Reshaping a nanobody against a histidine phosphatase family protein

The target was a histidine phosphatase family protein from Betaproteobacteria, possibly a single domain of it. Its binding site combined a helical surface with a neighbouring strand and adjoining loops.

Target sequence: MIKRYQAPERRRIILMRHGSVSYFLQDGTPVDADTVALNERGINQAKAAGAILAAHGVQVDRVITSNLLRTRQTADLVLEQIKPDNAPRLEAFEALQEIRKGDYEALEGDDLHEAFLSIFRGRPSSATRFQGGESIAEVYQRVLPIVERELSDPTWQSALWVLHGGINRALLSWWLCAGEGWLGNLLQQPACINLIDAAQSPQNSIVRAVNLWPGDWIQSTERFSTIESQLLEYEKGLASRKAAT

The binder was a nanobody of 126 residues, which began as: EVQLLESGGGLVQAGDSLRLSCAASGRTFSILAYGWFRQAPGKEREFVAAIYWNGSSTYYADSVKGRFTISRDNAKNTVYLQMNSLKPEDTAIYYCAAAKSFYVGSGLRPEDVDYWGQGTQVTVSS

Predicted complex (target, then binder):
């Protein structure tokens, strides 16, 4: 008798980044990233992502967010579109907050550029820090226990995870590298959708899609990454504040 | 880890209003679903109202809709229950509750609650 292949059990995770927020007021003043709500564009992005999922008959019975307003608002808007047949079970985790930045406000020129960009280029070492704050290793230390707990929980079959651009890169890298490395070149647009068929271990998981975006990504002329756009926005605000003095 | 402290209970007349407060402490950074339950003498603890941590979603038991309003002050980590047009049937011990995990769109169940307050007595006389 020939032994037949038996595939690992896999469950669908729909991994999203939260919708757009405005990190600066019109006068260039930074807002508190921990309390900021979705802007009007972010609300529309979340609704559009939810509508795409709903049009394909997507159902979810588990929802995971960080404990920050922008991820929860995005999840709520997506769920309003999906209208799950059975109420999904939701949990928010402090440990799934965005990569923590350090203090870069004294930096200028090349030092400032490296602080923003180095972690999002190529294959940085696990000691590499985001803007002098958290390292890649520190992010995995807080994030992976939550992920592994969720993968060990047998009570769900299809999940919606609404998290942050940096955290999504950490998780996608973990799945794509089968538990090793960080892929700095991944892009996570606001309200983008990633599809994972997750087994218990990343070695047996499938990354089906990365950075599906509800906007017109085929016709986009944008060639900047989201972190490059944030750096340029920061520099504009800094110039405005210096000009005003 | 999270401690919940109710206040604002007391004795009032039918038709009066009362505002309950629930101060959350401990792991205040974590954002939980909050709610109020009540237990009348000889009865099981029943759901009254819930508010998700973002303040945008509220749920009410049918018996209190239109009379009670749940709200949250993020700066004080405090949850409120404004109780208007009180009836003798509202007499109960009112408990603040918090949940890490919950079913979306259906309020809170007692078995979902991770943290309970000590309760505050509300008595409504005829």
């Amino acid at each position: 008798m020939i032994k037949r292949y038996q595939a690992p059990e896999r469950r669908r995770i729909i991994l999203m980044r939260h919708g757009s927020v405005s990190y600066f007021l019109q006068d260039g003043t930074p807002v508190d990233a921990d309390t900021v709500a979705l802007n009007e564009r972010g609300i529309n992005q979340a609704k559009a992502a939810g509508a795409i999922l709903a049009a394909h008959g997507v159902q979810v019975d588990r929802v995971i967010t960080s404990n920050l307003l922008r991820t929860r608002q995005t999840a709520d808007l997506v769920l309003e579109q999906i209208k799950p047949d059975n109420a999904p079970r939701l949990e928010a985790f402090e440990a799934l907050q965005e990569i923590r930045k350090g203090d870069y406000e004294a930096l200028e020129g090349d030092d400032l550029h490296e602080a923003f960009l180095s972690i999002f280029r190529g294959r940085p070492s696990s000691a590499t820090r985001f803007q002098g704050g958290e390292s890649i290793a520190e992010v995995y230390q807080r994030v992976l226990p939550i992920v592994e707990r969720e993968l060990s929980d047998p009570t769900w079959q299809s999940a919606l995870w609404v998290l942050h651009g940096g955290i999504n890169r950490a998780l996608l890298s973990w799945w794509l590298c089968a538990g090793e490395g960080w892929l700095g070149n991944l892009l996570q647009q606001p309200a983008c959708i990633n599809l994972i068929d997750a087994a218990q271990s990343p070695q047996n998981s499938i990354v089906r899609a990365v950075n599906l975006w509800p906007g017109d990504w085929i016709q986009s002329t944008e060639r900047f990454s989201t972190i490059e756009s944030q750096l340029l926005e920061y520099e504009k605000g800094l110039a405005s504040r210096k000009a005003a003095t | 880890e999270v401690q919940l402290l109710e206040s604002g209970g007391g004795l009032v007349q039918a038709g009066d209003s009362l505002r309950l407060s629930c101060a959350a402490s401990g792991r205040t950074f974590s954002i939980l679903a909050y709610g109020w339950f009540r237990q009348a003498p000889g009865k099981e603890r029943e759901f009254v109202a819930a508010i998700y941590w973002n303040g945008s979603s509220t749920y009410y038991a049918d018996s209190v809709k239109g009379r009670f309003t749940i709200s949250r002050d993020n700066a004080k980590n405090t949850v409120y229950l404004q109780m208007n047009s009180l009836k003798p049937e509202d007499t109960a011990i009112y408990y603040c509750a918090a949940a890490k995990s919950f079913y979306v769109g259906s309020g809170l169940r007692p078995e979902d609650v991770d943290y309970w307050g000590q309760g505050t007595q509300v008595t409504v006389s005829s």

Residues are numbered sequentially along each chain, not by an antibody scheme. All structures, and all gains or losses in binding, were computed rather than measured. Each variant was made from the best design so far, called the template.

In the starting model, binder Ile31 in CDR1 lay against target Asn67. In CDR2, Tyr52 and Trp53 rested on target Arg72, and Asn54 hydrogen-bonded to target Asp76. CDR3 followed the strand, with Phe102 and Val104 pairing their backbones with target Leu90 and Pro88, while Asp112 formed a salt bridge with target Arg89.

The first variant changed binder alanine 99 to methionine, and predicted binding dropped sharply. Ala99, in CDR3, had made no steady contact with the target, and the variant could not be placed reliably. Contacts did not explain the loss, although a larger side chain may have disturbed the loop's shape.

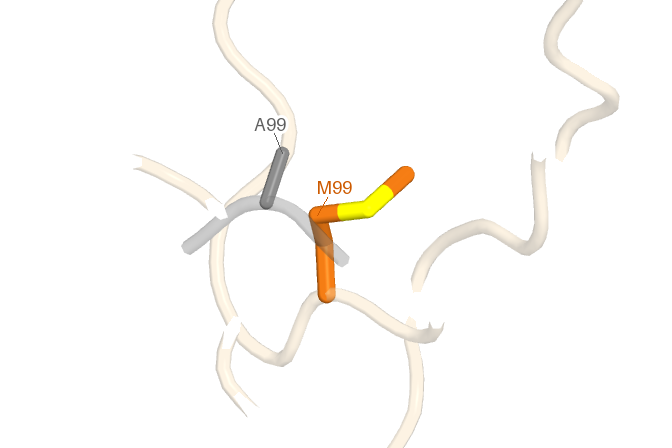
Alanine 99 to methionine, with the old side chain gray and the new one orange; target residues, blue in close-ups, are too distant to appear here. The close-ups each come from a single predicted structure, whose polar contacts are dashed; the text goes by what most predictions agree on, which may be fewer bonds.

A variant changing phenylalanine 29 to asparagine and tyrosine 103 to glutamate was expected to bind far more weakly than the template. Binder Phe29 had no stable partner, whereas Tyr103 had lain against target Ala87 and Arg89. No dependable binding geometry emerged. Glutamate might seem a good match for arginine, but it sacrificed a broad aromatic surface. Either substitution could have been responsible.

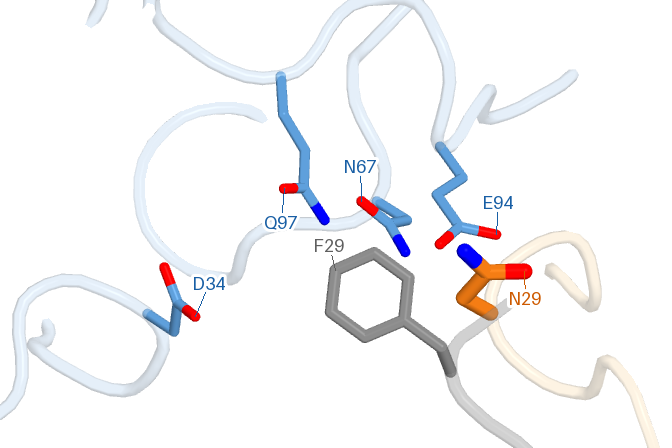
Phenylalanine 29 to asparagine, overlaid on the template's pose, with target Asp34, Asn67, Glu94 and Gln97.

Next, phenylalanine 29 was changed to isoleucine and valine 104 to tyrosine. The modelled hold on the target was tighter. Binder Ile29 still made no steady contact, and Tyr104, like the valine, packed against target Leu79, Pro88 and Leu90 and kept the backbone bond to Pro88. The larger ring may have covered this hydrophobic patch better, but the partners were unchanged and neither substitution could be credited alone. Both entered the template.

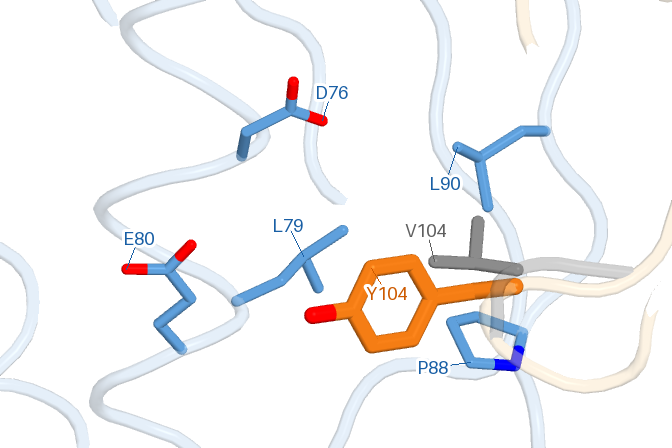
Valine 104 to tyrosine, with target Asp76, Leu79, Glu80, Pro88 and Leu90.

Against this new baseline, changing serine 30 to threonine lowered predicted affinity. Binder Ser30 had no lasting contact, and threonine only grazed target Asn67. Binder Leu32 gained packing against target Glu91 and Ala92, but Ile31 left target Asn67 and Ser101 lost a backbone hydrogen bond to target Arg89. The added methyl group perhaps nudged CDR1 into a poorer arrangement, and serine was retained.

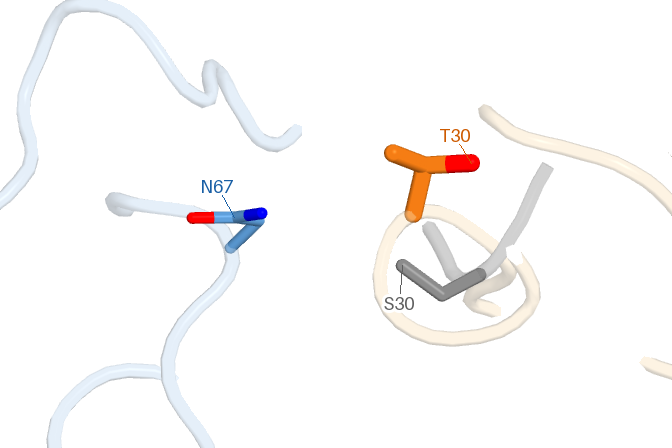
Serine 30 to threonine, beside target Asn67.

With phenylalanine 102 changed to glutamate, computed binding fell steeply. Binder Phe102 had both packed against target Leu90 and paired with its backbone, whereas the variant found no convincing position. A charged carboxylate probably made a poor neighbour for leucine, since shielding it from water is costly. The template stood.

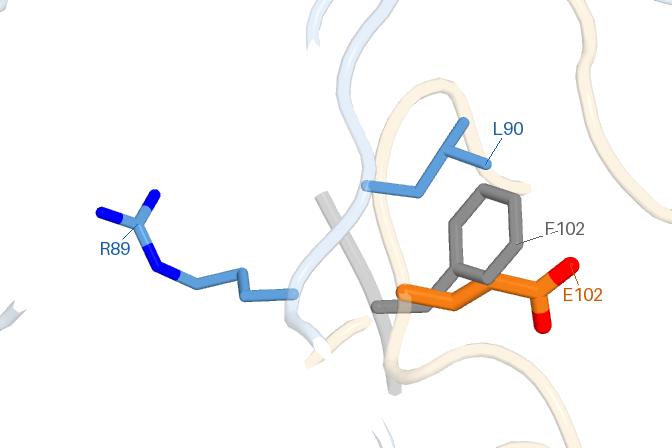
Phenylalanine 102 to glutamate, with target Arg89 and Leu90.

Changing tyrosine 103 to glutamate together with aspartate 112 to leucine gave a variant expected to bind much more weakly than the template. It removed both the ring that lay on target Ala87 and Arg89 and the carboxylate that paired with Arg89, and its placement was uncertain. The new glutamate apparently could not compensate, although the two effects were not separated.

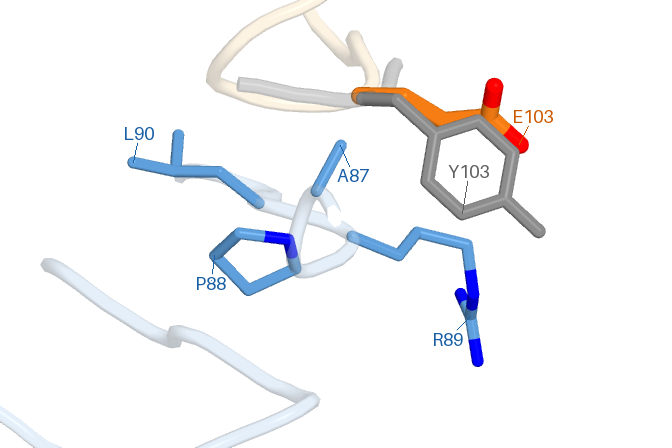
Tyrosine 103 to glutamate, with target Ala87, Pro88, Arg89 and Leu90.

The next substitution was asparagine 54 to serine, and the predicted hold became far tighter. Binder Asn54 had hydrogen-bonded to target Asp76. Ser54 bonded to that residue through its backbone, packed against target Leu77 and hydrogen-bonded to target Glu80. Binder Ile31 also gained packing on target Leu68, Leu69 and Arg72, although Ser101 gave up hydrogen bonds to target Arg89 and Leu90. The shorter side chain plausibly let CDR2 settle closer to the helix, where its hydroxyl suited an acidic partner.

This variant became the template. In its model, binder Tyr104 also packed against target Asp76 and hydrogen-bonded to its side chain and backbone.

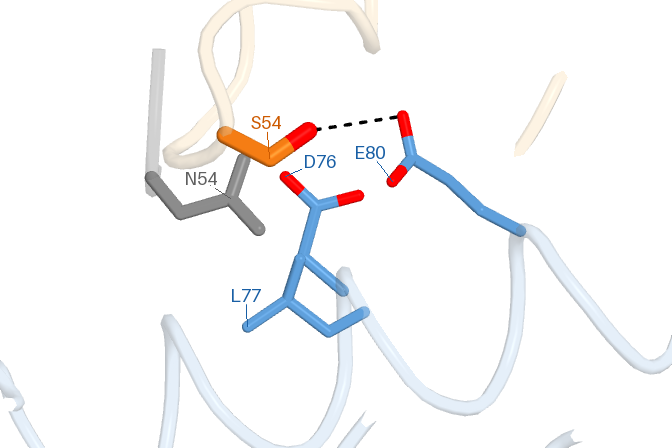
Asparagine 54 to serine, with the earlier binder overlaid on the new pose beside target Asp76, Leu77 and Glu80.

Relative to that template, changing tyrosine 104 to isoleucine and aspartate 112 to glycine greatly lowered computed affinity. No trustworthy arrangement of the complex was found. Isoleucine lacked a hydroxyl to offer target Asp76, and glycine could not form the salt bridge to target Arg89, so either loss might have mattered.

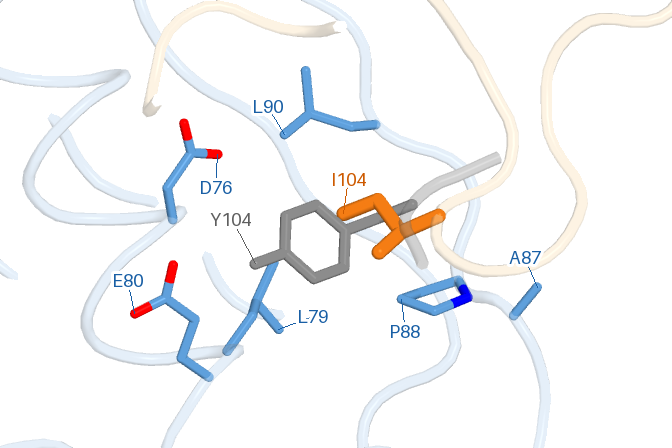
Tyrosine 104 to isoleucine, with target Asp76, Leu79, Glu80, Ala87, Pro88 and Leu90.

When serine 57 was changed to lysine and tyrosine 104 to valine, predicted binding dropped a long way. Binder Ser57 had hydrogen-bonded to target Asp76 and Glu80, and lysine formed salt bridges with both. Val104, however, lost target Asp76 and Leu79, the binder shifted, and its Ile31 left target Leu68, Leu69 and Arg72. Attractive new charge pairs were thus no guarantee of a better interface.

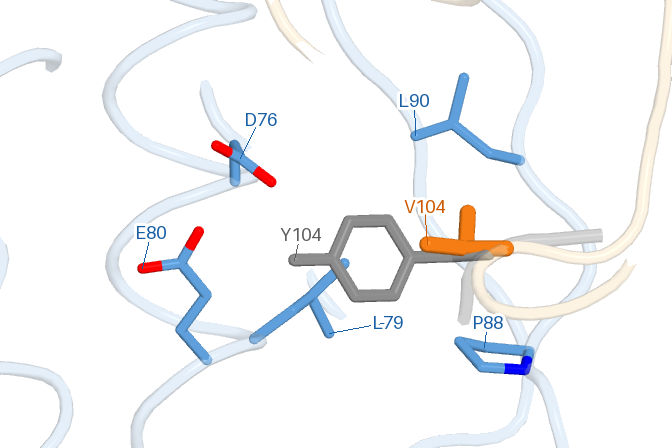
Tyrosine 104 to valine, with target Asp76, Leu79, Glu80, Pro88 and Leu90.

The variant changing only tyrosine 104 to methionine was expected to bind far less tightly than the template. Methionine kept the packing on target Leu79, Pro88 and Leu90 and the backbone bond to Pro88, but did not engage target Asp76. The binder moved, and its Ile31 again lost packing. Hydrophobic contact alone seemed insufficient at position 104.

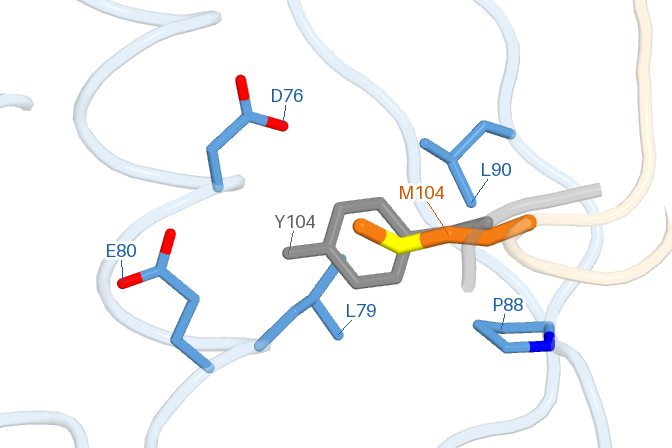
Tyrosine 104 to methionine, with target Asp76, Leu79, Glu80, Pro88 and Leu90.

Serine 57 was then changed to isoleucine, and the modelled hold was looser. Isoleucine rested against target Asp76, but the serine's hydrogen bonds to Asp76 and Glu80 were gone. Other contacts rearranged, with binder Ile31 exchanging target Leu68 and Leu69 for Ala92. A nonpolar side chain probably suited this acidic surface less well than a hydroxyl, and Ser57 stayed.

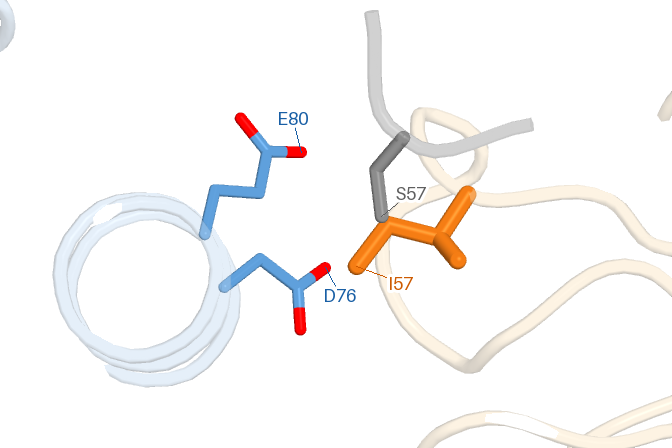
Serine 57 to isoleucine, with target Asp76 and Glu80.

Changing isoleucine 31 to tyrosine and tyrosine 103 to valine kept predicted affinity near the template's level. Binder Tyr31 retained target Asn67, Leu68 and Arg72 and traded Leu69 for Ala92, while binder Ser30 picked up Leu69. Val103 still touched target Ala87 but no longer Arg89. Both positions appeared to tolerate other side chains capable of packing, although a gain at one could have masked a loss at the other. Neither substitution was kept.

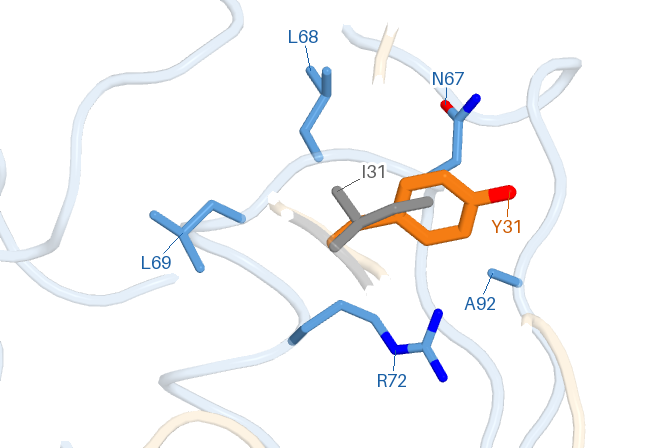
Isoleucine 31 to tyrosine, with target Asn67, Leu68, Leu69, Arg72 and Ala92.

Given tyrosine 104 to valine on its own, computed binding fell sharply. Valine preserved the contacts with target Leu79, Pro88 and Leu90 but not Asp76, and binder Ser54 lost its hold on target Asp76 and Leu77. A new salt bridge from binder Arg27 to target Glu94 did not compensate. Valine was therefore damaging even without Lys57, suggesting that the tyrosine helped seat CDR2 against the helix.

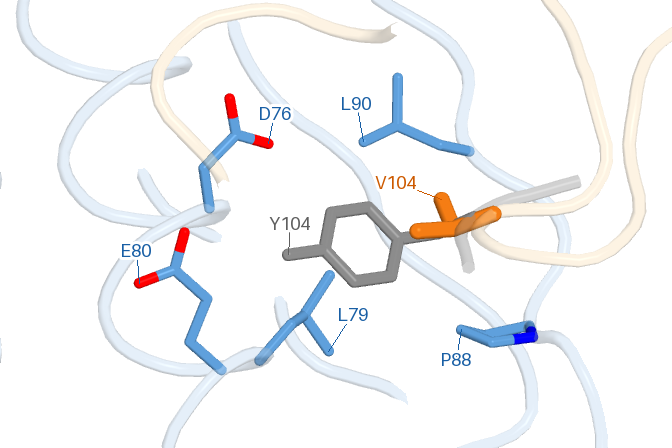
Tyrosine 104 to valine, among target Asp76, Leu79, Glu80, Pro88 and Leu90.

With tyrosine 104 to isoleucine as its sole substitution, a variant was expected to bind much more weakly than the template. Isoleucine kept the backbone bond to target Pro88 but packed only on Leu90, and binder Trp53 lost its backbone bond to target Asp76. Isoleucine thus caused a large predicted loss without Gly112, leaving the importance of binder Asp112 unresolved.

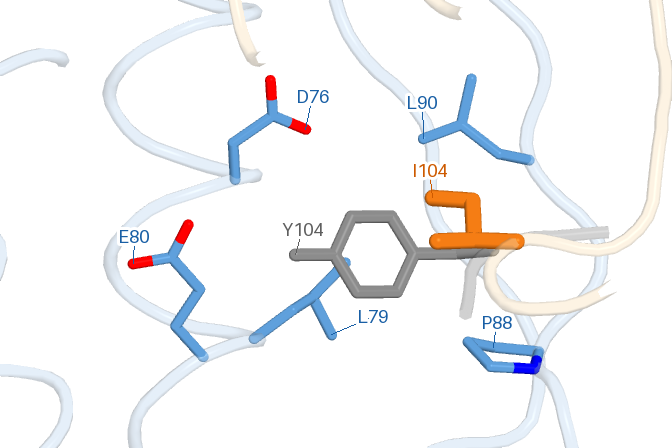
Tyrosine 104 to isoleucine, among target Asp76, Leu79, Glu80, Pro88 and Leu90.

The best design carried phenylalanine 29 to isoleucine, asparagine 54 to serine and valine 104 to tyrosine. It was predicted to bind far better than the starting nanobody, and its interface was modelled with confidence.

Final sequence: EVQLLESGGGLVQAGDSLRLSCAASGRTISILAYGWFRQAPGKEREFVAAIYWSGSSTYYADSVKGRFTISRDNAKNTVYLQMNSLKPEDTAIYYCAAAKSFYYGSGLRPEDVDYWGQGTQVTVSS

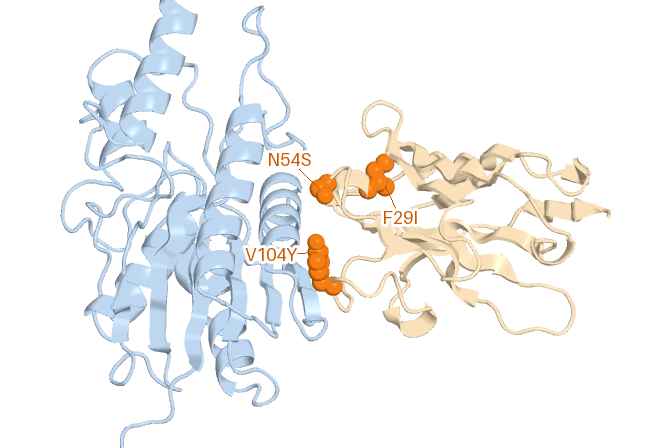
The whole final complex, with the target pale blue, the binder pale orange and the side chains that differ from the start as orange spheres.

The predictions favored a binder that gripped the target's acidic helix and adjacent strand together. Binder Tyr104 linked them, packing on target Leu79, Pro88 and Leu90 while hydrogen-bonding to Asp76; valine, isoleucine and methionine all fell far short. Facing target Asp76 and Glu80, small hydroxyl-bearing side chains were favored at binder positions 54 and 57, with Ser56 also bonding to Glu80 and Trp53 packing along the helix. Binder position 31 accommodated a large packing residue near target Leu68 and Arg72, while Phe102 paired with the strand's backbone and Asp112 met target Arg89.

The predictions disfavored methionine at binder position 99, glutamate at 102, isoleucine at 57 and threonine at 30. Glutamate at 103 and replacements of Asp112 also appeared only in much poorer variants, but always beside another substitution, so the case for avoiding them was less certain.